Scientist: The target is large ribosomal subunit protein bL25, with this sequence: MSDATKLSAEKRTDFGKGAARKIRRAGNIPAVMYGHGTAPVHITLPGHDTFQALRHTNALLTIVVDGKEALALAKDIQRDPIKPIIEHVDLVVVRKGEKVTVEIPVHLEGEAAPETVVTLDHSSLQVEAEATHIPENVVISIEGLPAGTQILAGAVTLPEGTTLATDPEALVVNVTQAISEAALEAELAEAEAEAGIEHEAPSEAAAEGEAAAEGEGAEAPAETTEA

The starting binder is a 92-residue helical minibinder: SYKERQVMDLIRIIMKIMRRIARYLKKLREAKGDEEMRRKIKVIIMKLLDFAEKFIEQLERVIKGDEEGYKEVREFIKEVLEIIEEIRRMLQ

Where does it sit?

Colleague: Its first two helices lie against a glutamate-rich target helix, roughly E181 to A195, and reach a strand around V117. All structures and binding changes here come from computation, with nothing measured. Each step is compared with the parent sequence, the best design so far, and only improvements carry forward.

Scientist: The first step is R5N with I44N. Binder R5 forms a salt bridge with target E111, and binder I44 rests against target A191 and E192.

Colleague: The pair is predicted to weaken binding, and no reliable pose emerges. Losing either the charge or the nonpolar contact could be responsible.

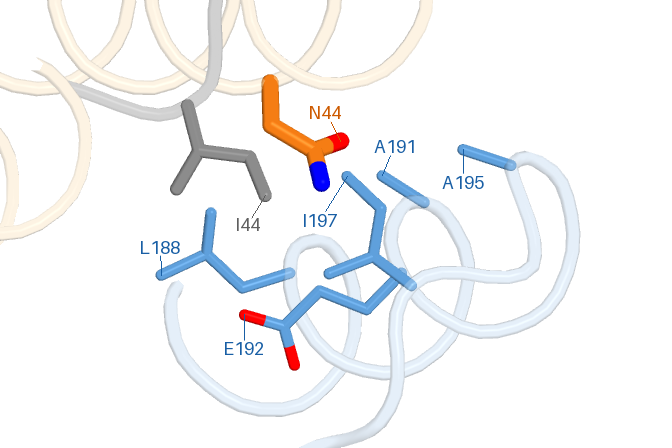
I44N near A191 and E192, with the old side chain gray, the new one orange and target residues blue. Here and below, any dashes link polar atoms that lie close in one sampled model; a bond that most other predictions lack is treated as absent in the text.

Scientist: What about R23Q and K26L, on helix 1? Neither holds a steady contact.

Colleague: That scores below the parent sequence, with the binder's placement uncertain. The contacts don't explain it, though both swaps remove positive charge near an acidic target.

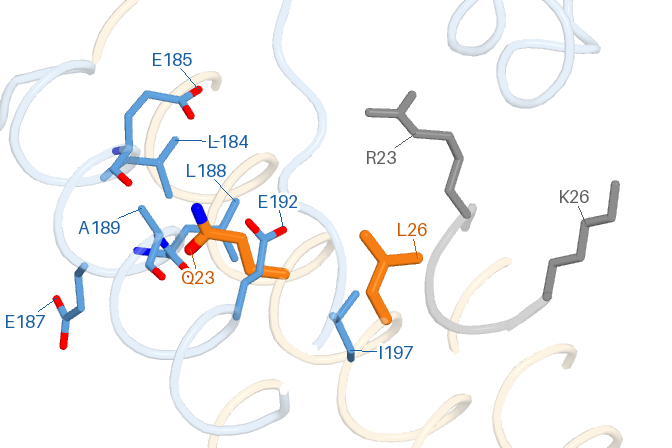
R23Q and K26L overlaid on the earlier pose, with E185, L188 and E192.

Scientist: And I17N with R23K? I17 touches target L184, while R23 has no regular partner.

Colleague: Predicted affinity is about unchanged. Neither new residue makes a lasting contact, but the binder shifts and its K16 pairs with target E185, perhaps offsetting the loss.

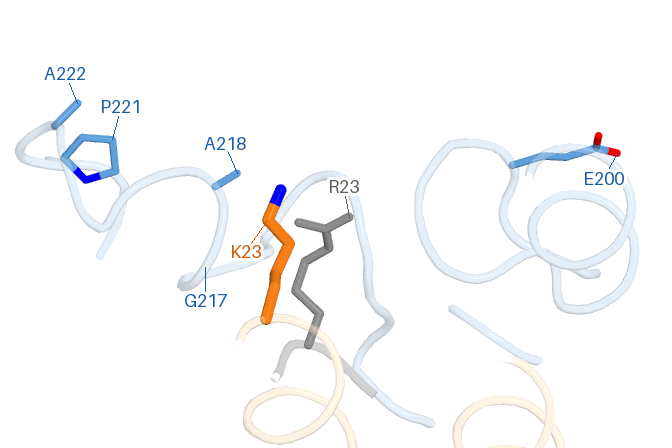
R23K with E200, A218 and P221.

Scientist: Next are F51Y and F55W, on helix 2. F51 lies against target I179, A183, L184 and E187, and F55 against I179 and S180.

Colleague: Together they are predicted to strengthen binding, and both enter the parent sequence. Y51 hydrogen-bonds to E187, while W55 bonds to the I179 backbone and reaches E181 and L184. These rings probably suit the patch because they cover nonpolar surface while also donating hydrogen bonds. In the shifted pose, binder Q6 also bonds to the V118 backbone.

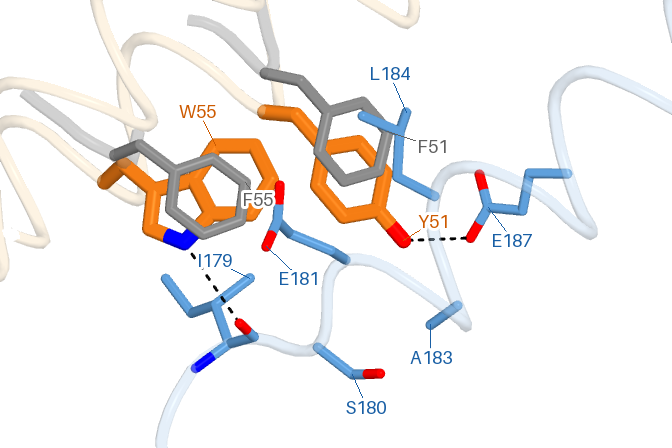
F51Y and F55W with I179, L184 and E187.

Scientist: Then K40W and Y51N? K40 touches target A195, and Y51 has that packing and its bond to E187.

Colleague: Predicted affinity decreases sharply, and the complex has no dependable arrangement. Asparagine likely cannot replace the ring's surface, though tryptophan's bulk may also hurt.

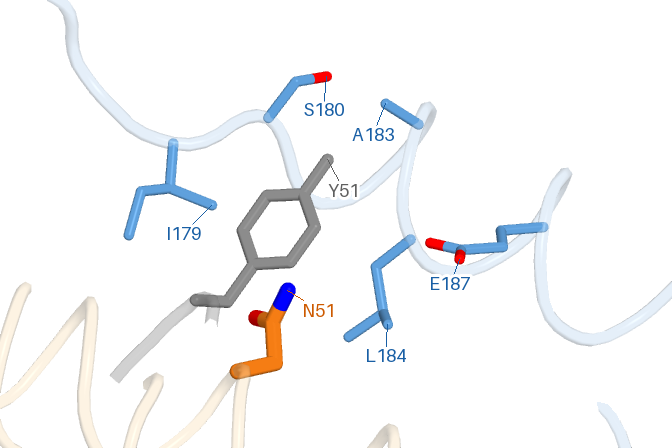
Y51N with I179, L184 and E187.

Scientist: How about V62F alone? V62 only grazes target V117, V118 and T119.

Colleague: It is computed to be strongly unfavorable, with no trustworthy pose. There may be too little room for a ring beside that strand.

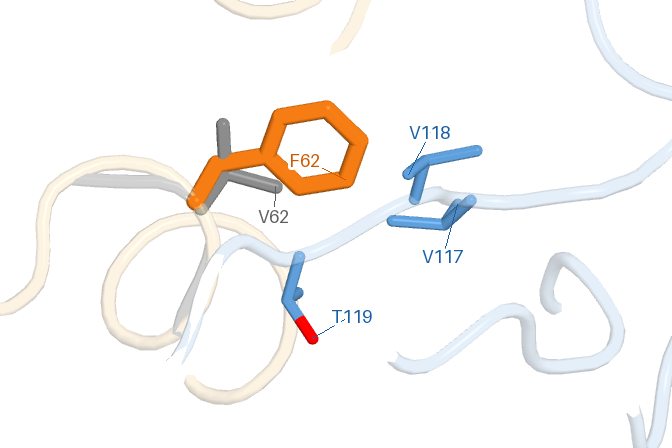
V62F overlaid on the earlier pose, with V117, V118 and T119.

Scientist: Y51F removes just the hydroxyl that bonds to E187. What happens?

Colleague: It is expected to reduce affinity. F51 still meets L184 and E187, but the bond and the I179 contact go, and binder I44 and L48 each lose a contact. The hydroxyl seems to help position helix 2.

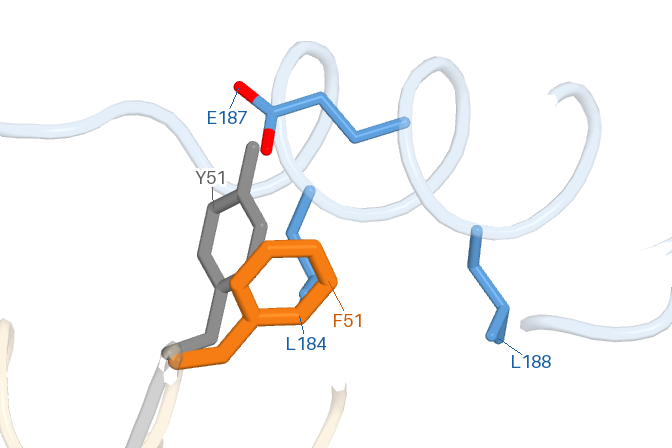
Y51F with L184, E187 and L188, the old binder overlaid on the new pose.

Scientist: Now K40V and W55F. K40 meets A195, and W55 covers I179, E181 and L184, with its backbone bond.

Colleague: This variant scores below the parent sequence. V40 retains A195, whereas F55 touches only I179 and cannot donate the bond. That suggests the lost tryptophan matters, though the swaps aren't separated.

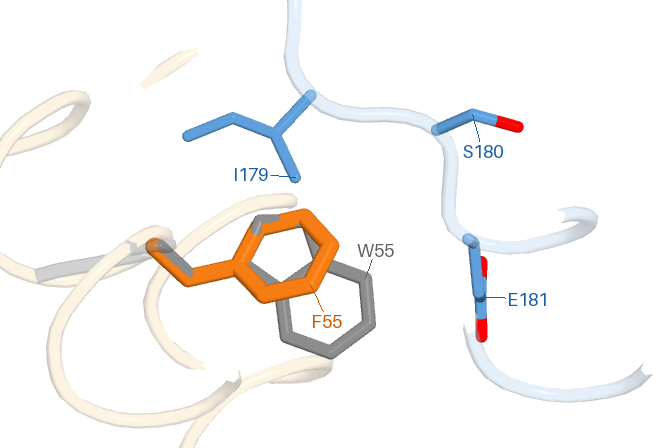
W55F with I179, S180 and E181, the old binder overlaid on the new pose.

Scientist: What of Y2R and Y24H? Y2 lies on target V118 and I142, and Y24 touches and hydrogen-bonds to E192.

Colleague: They are predicted to weaken binding greatly, leaving the pose unresolved. Arginine seems ill-suited to a nonpolar patch, and histidine may fall short of E192.

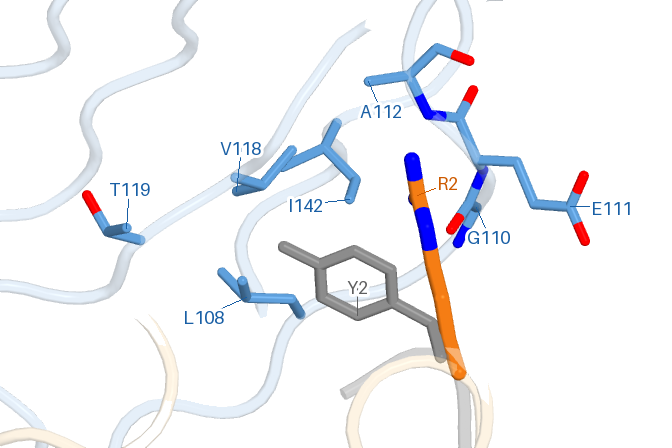
Y2R overlaid on the earlier pose, with E111, V118 and I142.

Scientist: And Q6E with I17V? Q6 contacts V117 and bonds to the V118 backbone, while I17 meets L184.

Colleague: Predicted affinity decreases. E6 only brushes V117, and V17 hardly reaches L184. Glutamate lacks glutamine's hydrogen-bond donor, the likelier cause, since I17 lost its contact earlier without a net predicted cost.

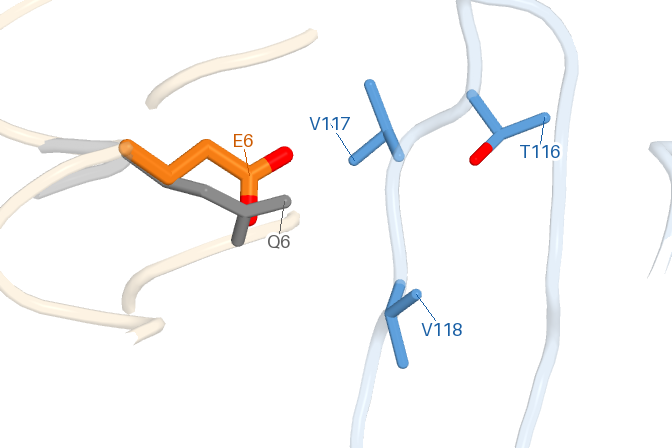
Q6E with T116, V117 and V118, the old binder overlaid on the new pose.

Scientist: Next come E4H and K47I. E4 has no steady contact, and K47 by now just skims target E187.

Colleague: The pair is expected to enhance affinity, and the parent sequence takes both. I47 settles against E187 and L188, and binder K40 gains a bond to the E194 backbone. Nonpolar packing plausibly offers more than a loosely engaged lysine. H4 makes no stable contact, but removing a negative charge could contribute.

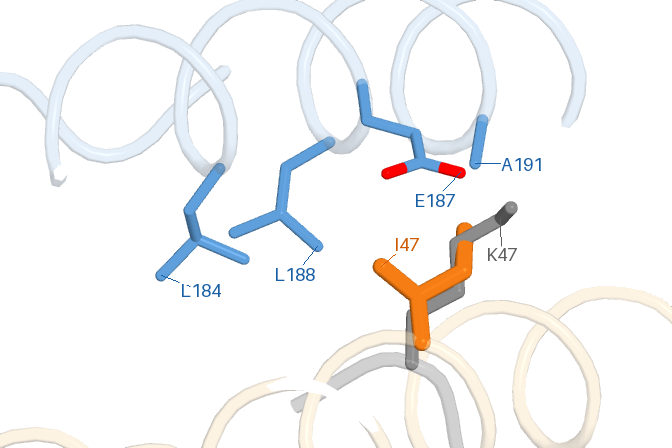
K47I with L184, E187 and L188.

Scientist: What about K27E and I44F? K27 is marginally in contact with target I197, and I44 sits against A191 and E192.

Colleague: That scores far below the parent sequence, with no credible pose. The ring may crowd the target helix, or the acidic surface may repel E27.

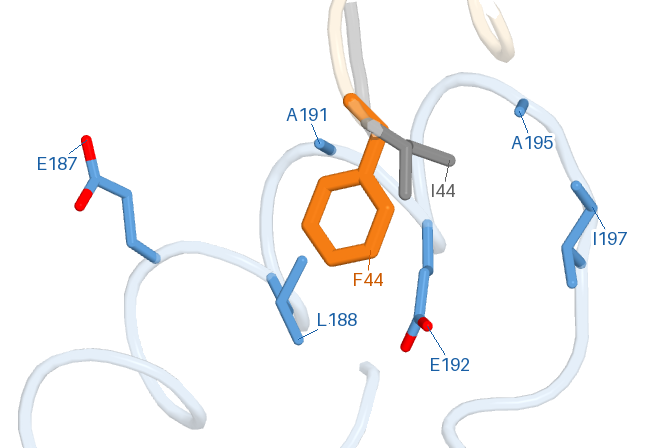
I44F overlaid on the earlier pose, with L188, A191 and E192.

Scientist: And Q6I alone, at the residue touching V117 and bonding to the V118 backbone?

Colleague: It is computed to be unfavorable. I6 makes only faint contact with those valines, and binder R12 loses its salt bridge to E181. As with glutamate, the missing donor is the likely problem.

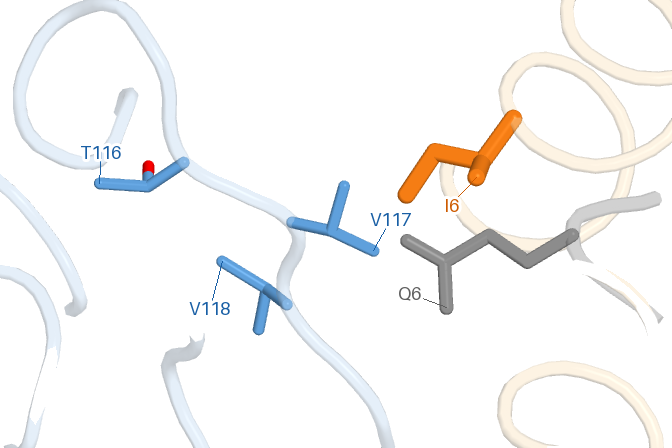
Q6I with T116, V117 and V118.

Scientist: Then R12K and K64N? R12 pairs with E181, and K64 has no consistent partner.

Colleague: Predicted binding stays about level. K12 loses the salt bridge and N64 grazes target L120, so that bridge appears dispensable.

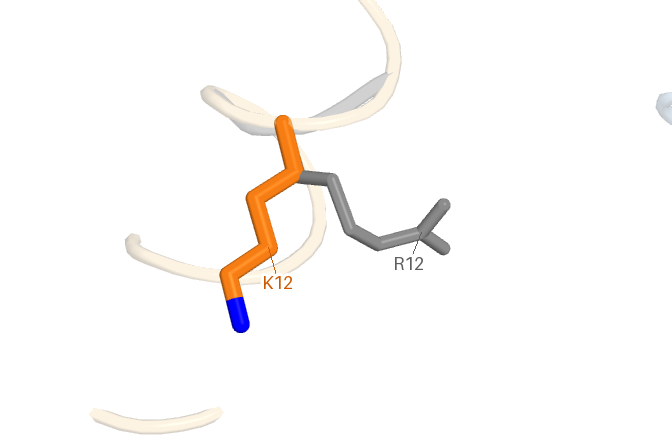
R12K, the old binder overlaid on the new pose, with no target residue close enough to draw.

Scientist: How do R23N and Q58H fare? R23 now pairs with target E200, while Q58 touches V117 and I179 and bonds to the Q177 backbone.

Colleague: They are expected to reduce affinity. N23 has no steady contact, and H58 meets V117 and A178 without the bond. The binder shifts and Q6 loses its bond too, so several lost polar links may add up.

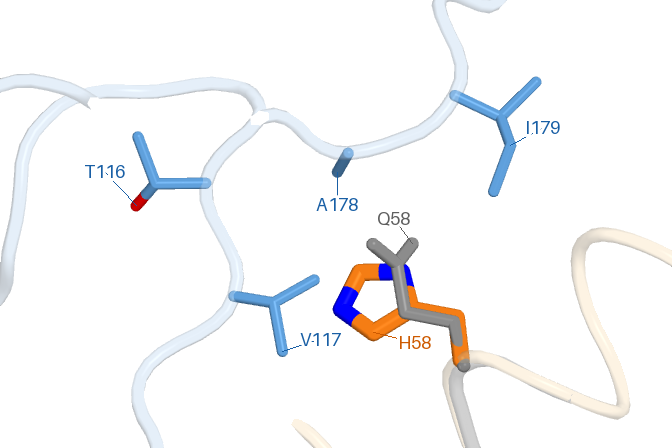
Q58H with V117, A178 and I179, the old binder overlaid on the new pose.

Scientist: And K54E with V62L? K54 lightly touches I179, and V62 skims V117 to T119.

Colleague: Predicted affinity falls. E54 rests on I179 and L62 stays at the strand's fringe, so the contacts explain little. Added negative charge or extra bulk at 62 might underlie the shifted pose.

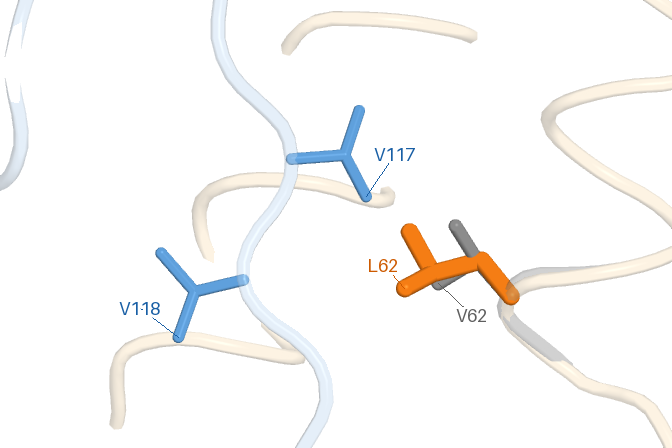
V62L with V117 and V118, the old binder overlaid on the new pose.

Scientist: What about K3I? K3 holds no lasting contact.

Colleague: It is predicted to strengthen binding and joins the parent sequence. I3 nestles against target L108 and L120, likely using a hydrophobic patch that lysine left uncovered. Binder Y2 gains a bond to the A112 backbone as the pose moves, though R12 loses its bridge.

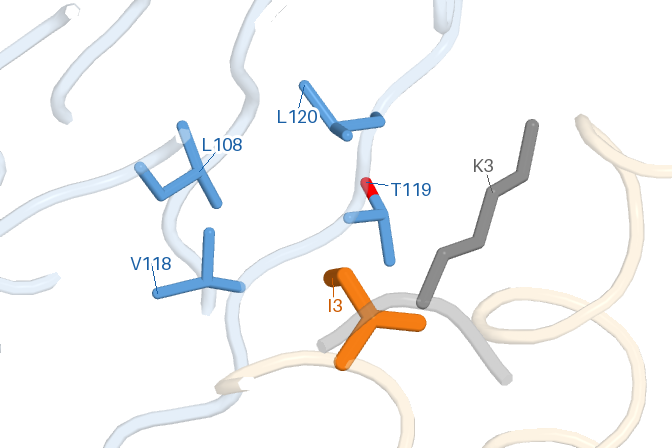
K3I with L108, V118 and L120.

Scientist: And M15R with G65T? M15 brushes target A220, and G65, in a loop, brushes L120 and S123.

Colleague: The variant scores about even, so neither is kept. T65 bonds to the L120 backbone and touches D121, while R15 finds no steady partner. The contacts don't explain the lack of gain.

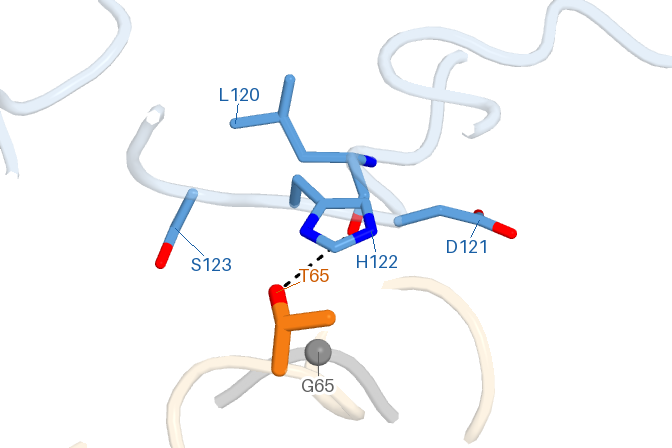
G65T with L120, D121 and S123.

Scientist: Which design comes out best?

Colleague: The one carrying K3I, E4H, K47I, F51Y and F55W. It scores far above the start, with a confidently predicted interface: SYIHRQVMDLIRIIMKIMRRIARYLKKLREAKGDEEMRRKIKVIIMILLDYAEKWIEQLERVIKGDEEGYKEVREFIKEVLEIIEEIRRMLQ

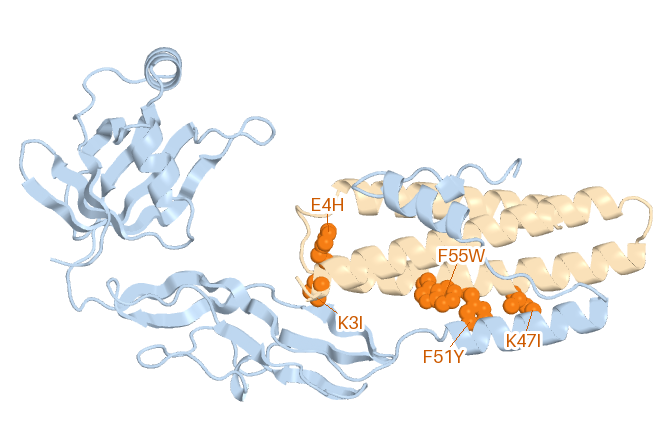
The final complex, target pale blue and binder pale orange, with side chains that differ from the start as orange spheres.

Scientist: So what does this target want from a binder?

Colleague: The predictions favor nonpolar cover with well-placed hydrogen-bond donors. Single swaps give the clearest evidence: isoleucine at binder position 3 against target L108 and L120, glutamine at 6 for the V118 backbone, and tyrosine at 51 for E187.

Paired swaps suggest tryptophan at 55 over I179 and L184, isoleucines at 44 and 47 along the target helix, tyrosines at 2 and 24, and glutamine at 58. Binder R5, K16, R20 and R23 pair with target glutamates in the final model, while R12 appears optional.

The predictions disfavor a ring at 62 and losing the donor at 6 or 51. Less certainly, they argue against a ring or asparagine at 44, and against extra negative charge facing this acidic surface.